Engineer: The target is a nuclear transport factor 2 family protein from Pseudomonadota. Its site mixes greasy, aromatic strand surface with charged side chains and exposed backbone. How does a helical minibinder cover the first while satisfying the rest?

The target sequence: MDLVEQAKGYYRAYERHDRGFMEENLRPDFTFTSPFDDHIDRDAWWKRCWPKEPLHQKFDFVTVMQDGARVFVAYECTMHIPNATHPDAHFRNAELLTFEDGKLKSVEVFFGDPPRGLTRHEFAVQSGAA

The starting binder, 85 residues: SASMEAIYALFAEGLRRQFALNGLSEEAFRRYVERNPDMLKEVLRMLVNAGQLEPFLRFVLPSAFSEEEREEIMRAVARYLRERS

A model of the two together, with the target as the first chain:
């Protein structure tokens, strides 16, 4: 199974605000982990991590590599948050995506450097993902 | 393996600094590492085996590691790969 294209789809769904993709492609037992969130479930992920209002984001992949059921992704993200004090952000993260039965079982996040002029907490609040 | 454990130890020290850079507490770092040990080692294994660890350190974690620290990690990687060949 080519999980690289499925992993890219997860990020394209953020870009396109495609809730339907996520509803169909996240497992019921999906968990999300980041420096802020420790194995939060699918319902909590919708509330904390999915933008409450559409914002502009673009993901440029630096690395995408598959090993078995896992895909490691490193990316640059350019984000514009309408009406924010600091509306434009550019940052790098890496994430490990684990698949089960062709659907996303977990995402685990590594923060790169924070966006210029912001802490990660300030950025999370500003983007509506806190 | 003992060699992968050495790589992990060096990586974890830089990750601690990355948490501080992002305004996260020492407790947040310890929880993240303690709750995700298999994941962190798997990521390192994937990066090492793909020859992608050094680019990853430079592009995603550029402030977490000095050039000397990157060199130290890459020496440990070379040892690990030699032992596997």

Analyst: Binder helix 2 lies across the target's F72, L96 and F110, helix 3 meets the strand around R92, and helix 1 reaches the loops at P35 and G112. All structures and outcomes here are computed, and none is measured.

Engineer: Binder loop residue L24 rests on the target's P35, F36 and F111, and S63, in another loop, hydrogen-bonds to target D113. Which direction does predicted binding move with L24W/S63Q?

Analyst: Sharply downward. W24 adds target H121 and Q63 keeps the hydrogen bond, but binder Q18 loses its bond to D113. The bulky indole may disturb the fit, though either mutation could be responsible.

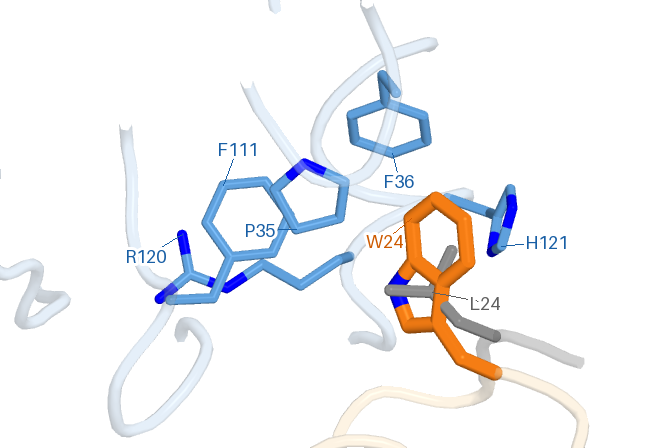
L24W beside target P35, F36, F111 and H121, with the old side chain gray, the new one orange and target residues blue. Only one of the repeated predictions is pictured each time, with dashes for its possible hydrogen bonds; the description keeps to bonds found in a majority of the models.

Engineer: M39 in helix 2 lies against target E108 and F110, and loop residue P62 against target D113. Does M39R/P62E gain or lose predicted affinity?

Analyst: It loses. R39 forms a salt bridge with E108 but leaves F110. E62 pairs with target R92 but sits near the like-charged D113. The new bridges apparently cannot repay lost packing and possible repulsion.

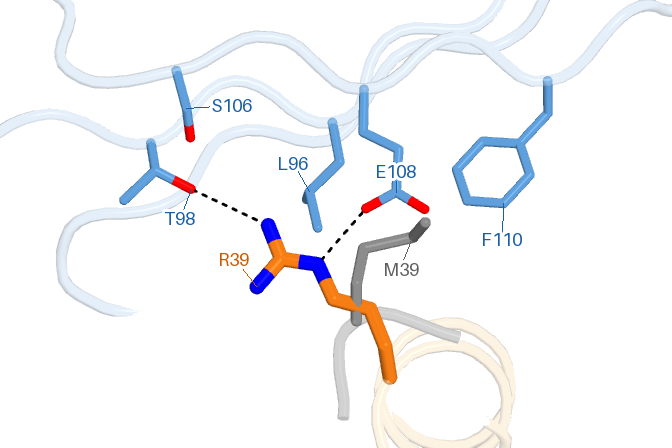
M39R near target L96, E108 and F110.

Engineer: S63K alone replaces the serine bonded to target D113. Describe the change in predicted affinity.

Analyst: It holds about steady. K63 makes a salt bridge with D113 while binder Q18 loses its bond there, so one polar interaction probably just replaces another.

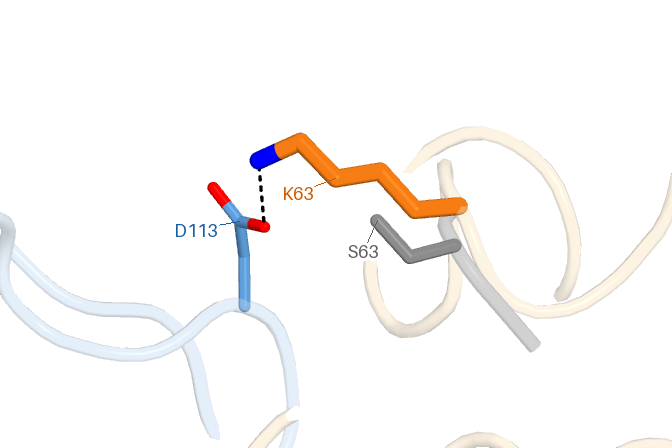
S63K with target D113.

Engineer: R45 in helix 2 forms a salt bridge with target D67. Where does modelled binding go with R45L?

Analyst: Essentially nowhere. L45 finds no lasting partner on the target, which suggests that the bridge contributes little, as is common when water competes for the charges.

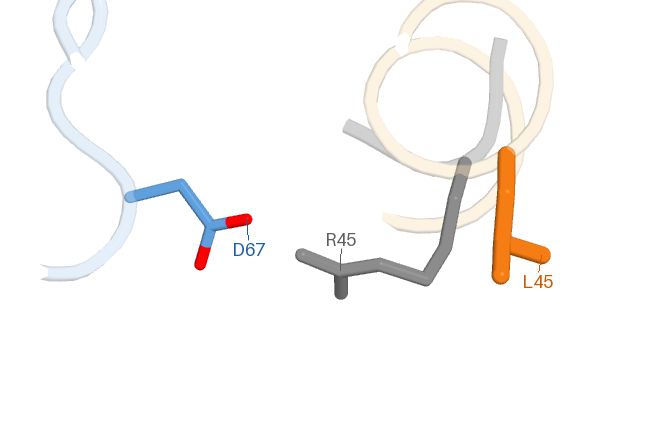
R45L with target D67.

Engineer: F19 in helix 1 touches target P35, and F56 in helix 3 meets target F72 and A94. Tell me whether F19Y/F56I is predicted to gain or lose affinity.

Analyst: It loses affinity. Y19 stays on P35, while I56 keeps F72 but no longer reaches A94. Reduced coverage, isoleucine's branched shape or the added hydroxyl could each matter.

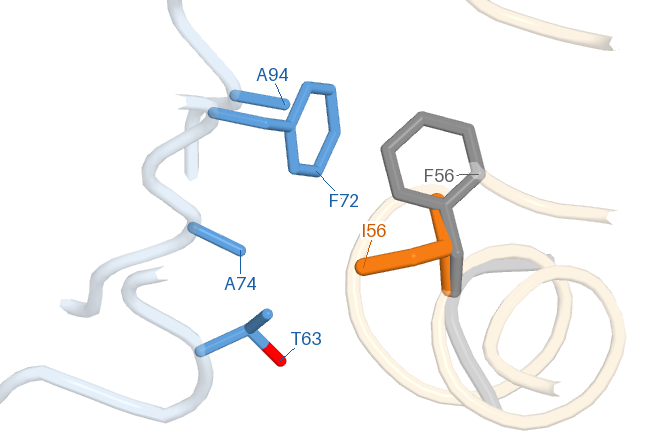
F56I near target F72, A74 and A94.

Engineer: N22 in helix 1 nestles against target F111, P114 and R120, hydrogen-bonding to R120 and the G112 backbone. N22Q/F56V changes it along with the ring on target F72 and A94. What happens to predicted affinity?

Analyst: It falls. Q22 keeps the G112 bond but leaves P114, and bonds to R120 only backbone to backbone. V56 loses A94. The longer amide may fit poorly, though this mutant cannot separate the two effects.

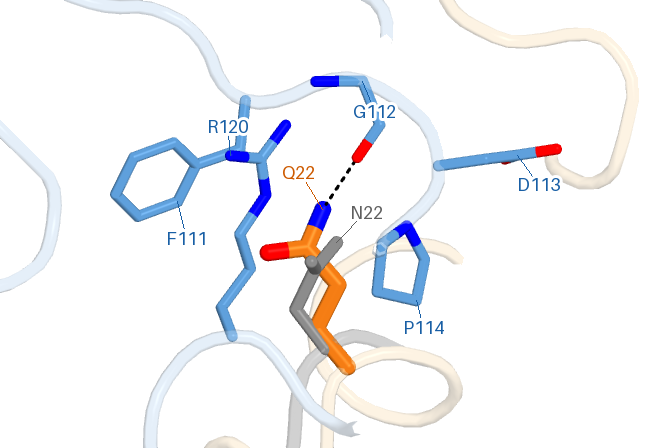
N22Q among target F111, G112, P114 and R120.

Engineer: V43 in helix 2 sits among target F72, L96 and F110. Which way does computed binding move with F19L/V43H, which also alters the ring on target P35?

Analyst: Steeply downward. L19 still touches P35, while H43 gives up F72 and meets target E108. A polar ring in this greasy patch is a plausible cause, but F19L may contribute.

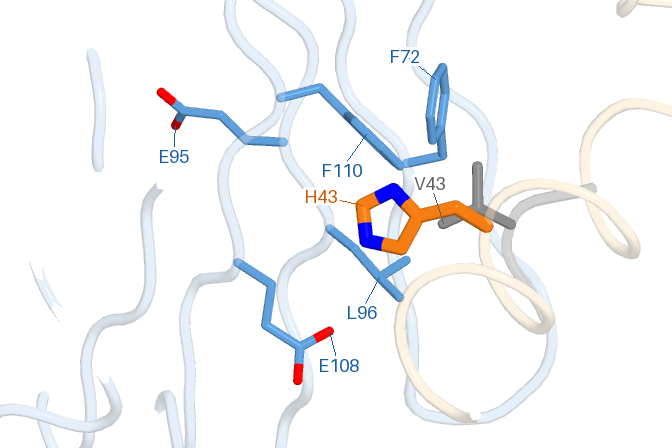
V43H among target F72, L96, E108 and F110.

Engineer: N22D/V60Y changes the amide bonded to target G112 and R120, and a helix 3 valine lying on target N93 and A94. Is that a predicted gain or loss?

Analyst: A large loss. D22 merely touches R120, with both hydrogen bonds gone. Y60 trades N93 for G112. Aspartate cannot donate to a backbone carbonyl as asparagine can, and tyrosine may also be too large.

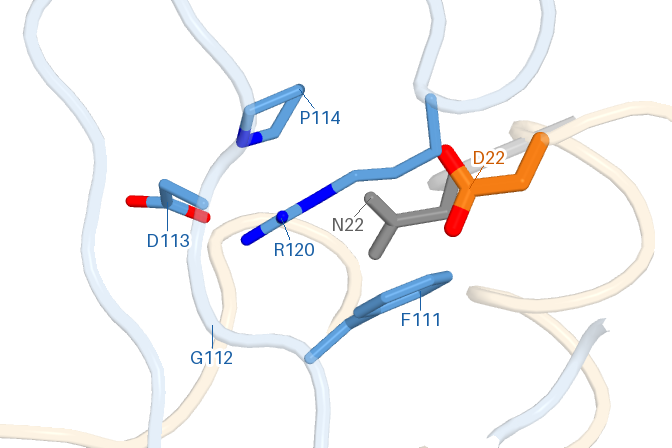
N22D near target F111, G112 and R120.

Engineer: M39N alone replaces the methionine on target E108 and F110. Describe the effect on predicted affinity.

Analyst: It drops. N39 hydrogen-bonds to E108 but leaves F110, as arginine does. Covering that aromatic ring seems worth more than a polar link to the glutamate.

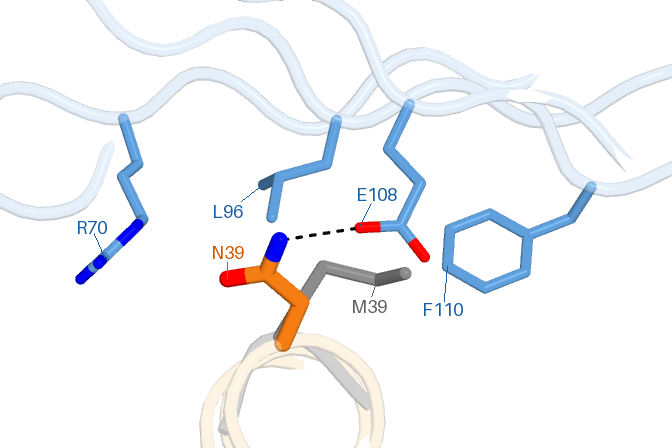
M39N near target L96, E108 and F110.

Engineer: Q18 in helix 1 hydrogen-bonds to target D113 and the G112 backbone, and L24 covers target P35, F36 and F111. Which direction does modelled binding take with Q18L/L24Y?

Analyst: Far downward. L18 touches G112 but can make neither bond, while Y24 keeps leucine's partners. Stranded polar groups on the target could explain it, as could crowding by another large ring.

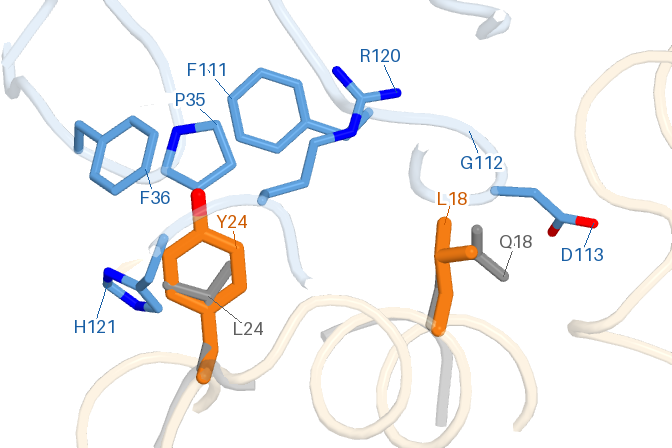
L24Y and Q18L near target P35, F36, F111, G112 and D113.

Engineer: A50 in helix 2 touches target M65. Does A50V gain or lose predicted affinity?

Analyst: It loses heavily. V50 still touches M65, and binder M46 slips off target L96. The contacts hardly explain so large a drop. Perhaps space is tight, and valine also suits helices less well than alanine.

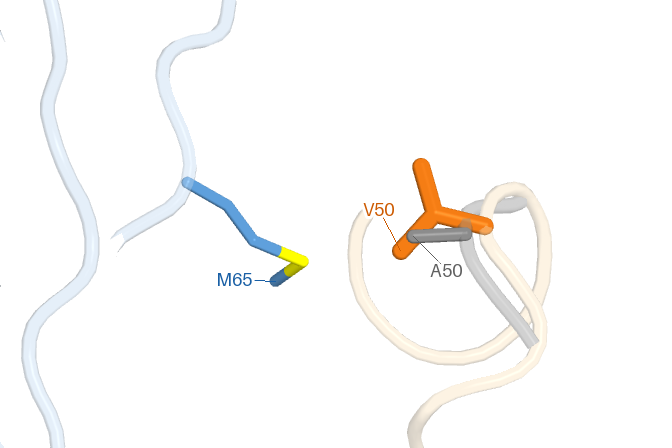
A50V with target M65.

Engineer: L24I/S63A alters the leucine on target P35, F36 and F111 and the serine bonded to target D113. How does predicted affinity change?

Analyst: It declines. I24 keeps the same neighbours, while A63 has no stable contact. The missing hydrogen bond may be the cost, or isoleucine's branching may strain the binder's loop.

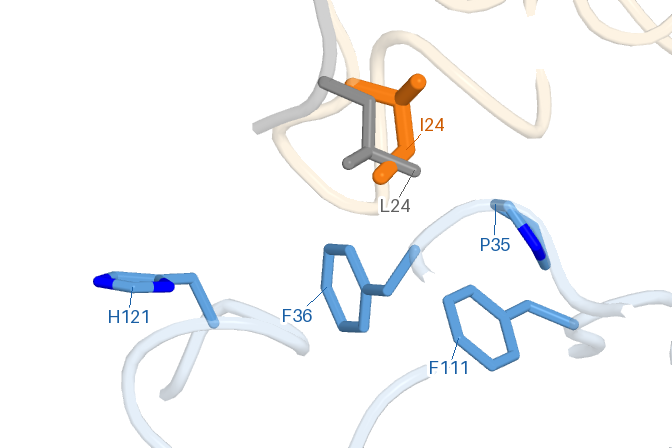
L24I beside target P35, F36 and F111.

Engineer: Y32 in helix 2 lies on target S34 and P35 and hydrogen-bonds to the V109 backbone. Which way does computed binding go with Y32I?

Analyst: Downward. I32 retains only P35 of those partners, and binder V43 loses target F110. Tyrosine probably suits the spot because its ring packs while its hydroxyl reaches the backbone.

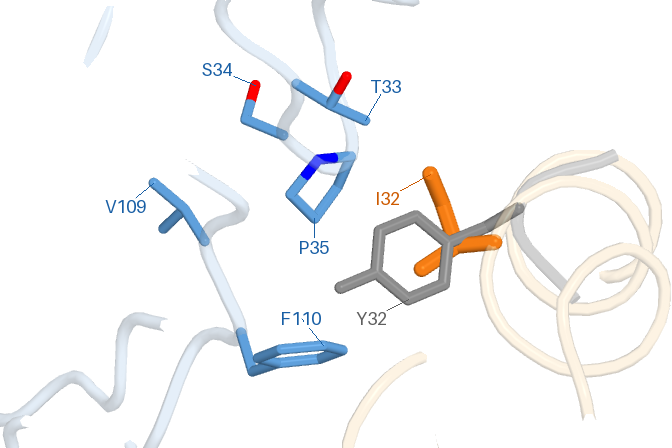
Y32I near target S34, P35 and V109.

Engineer: Loop residue L61 only grazes target F111. Tell me whether L61F gains or loses predicted affinity.

Analyst: It gains, and becomes the best design so far. F61 settles against target F110, and binder Q18 adds a hydrogen bond to the F111 backbone. The ring probably reaches aromatic surface that leucine leaves uncovered.

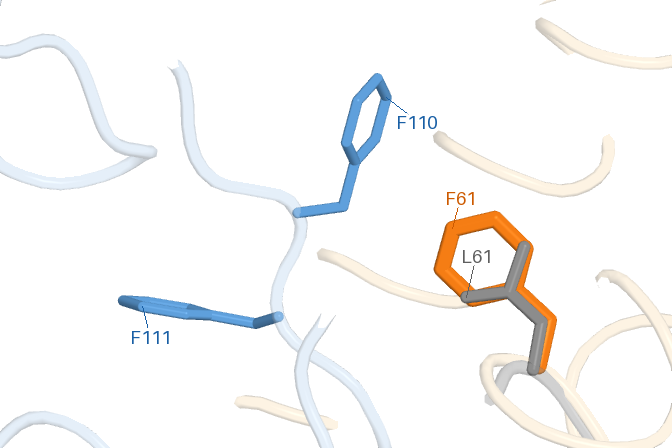
L61F with target F110 and F111.

Engineer: With L61F carried forward, V60 touches target A94 and F61 rests on target F110. Describe the change in predicted affinity from V60L/F61Y.

Analyst: It rises, making this the best design so far. L60 spreads across target R92, N93, F110, F111 and G112, while Y61 only brushes F110 and F111. Leucine may fill a space that valine cannot, although neither mutation is tested alone.

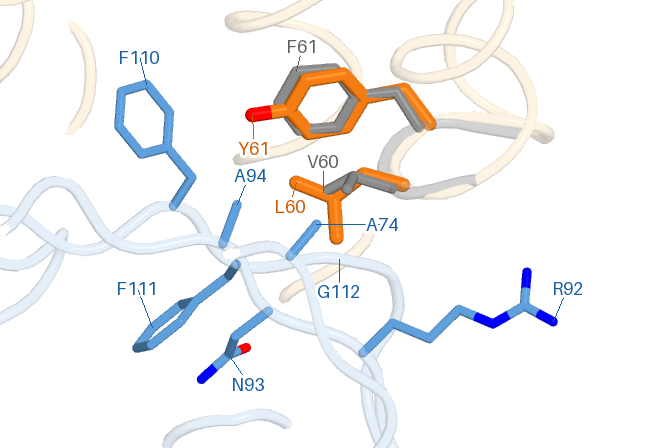
V60L and F61Y near target R92, N93, F110, F111 and G112.

Engineer: The design now carries L60 and Y61. L21 in helix 1 skims target D113 and P114, and L47 in helix 2 contacts target M65 and F72. Where does modelled binding move with L21F/L47Q?

Analyst: It stays roughly flat, so neither mutation is kept. F21 remains marginal, and Q47 holds F72 but loses M65. Both positions may be tolerant, unless the effects cancel.

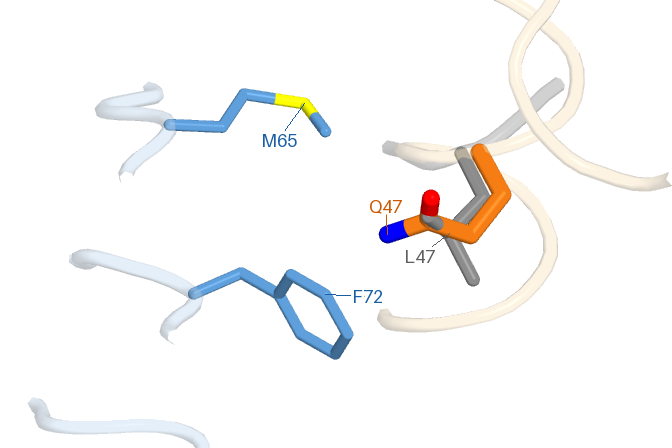
L47Q with target M65 and F72.

Engineer: L24N/F56V replaces the leucine on target P35, F36 and F111 and the ring on target F72 and A94. Is affinity expected to rise or fall?

Analyst: Neither; it is about unchanged, and the pair is not kept. N24 makes only faint contact with P35 and F36, V56 loses A94, and binder N22 loses its bonds to target R120. The contacts don't explain this tolerance, but neither original side chain looks essential in this design.

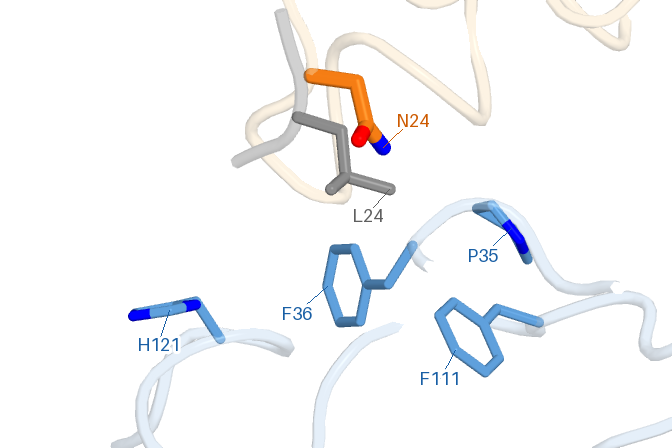
L24N near target P35, F36 and F111.

Engineer: F11 in helix 1 lightly touches target F110. F59 in helix 3 covers target V62, A74, Y75 and R92, with a backbone hydrogen bond to R92. What does F11L/F59Y do to predicted affinity?

Analyst: It falls. L11 has no steady target contact, and Y59 loses Y75 while keeping the rest. The hydroxyl may be awkward to bury, or the smaller L11 may weaken the binder's own packing.

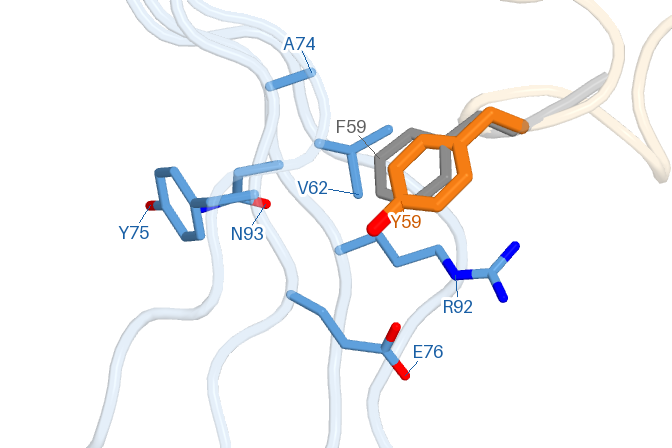
F59Y among target V62, A74, Y75 and R92.

Engineer: Which design comes out best overall?

Analyst: The one carrying V60L and L61Y relative to the start. It is predicted to bind far better than the starting binder, with a confidently modelled interface.

Its sequence: SASMEAIYALFAEGLRRQFALNGLSEEAFRRYVERNPDMLKEVLRMLVNAGQLEPFLRFLYPSAFSEEEREEIMRAVARYLRERS

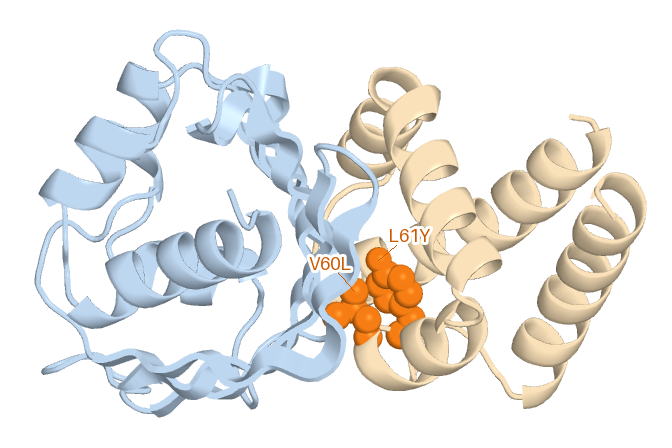
The final complex, with the target pale blue, the binder pale orange and side chains that differ from the start as orange spheres.

Engineer: So what does this target want from a binder?

Analyst: The predictions favor nonpolar cover for the target's F72, L96 and F110, supplied by binder M39, V43 and L60, together with an aromatic residue at binder position 61. They also favor Y32, which combines packing with a hydrogen bond to the target's backbone, and a small alanine at 50.

With less certainty, because the evidence comes from paired mutations, they favor binder amides Q18 and N22 at the target's G112 loop, F59 on its strands, and no large ring at binder position 24. Binder position 63 accepts serine or lysine opposite target D113, and the salt bridge from binder R45 looks dispensable.

The predictions argue against trading hydrophobic packing for extra charge pairs, adding bulk opposite target M65, or removing side chains that hydrogen-bond to the target's backbone.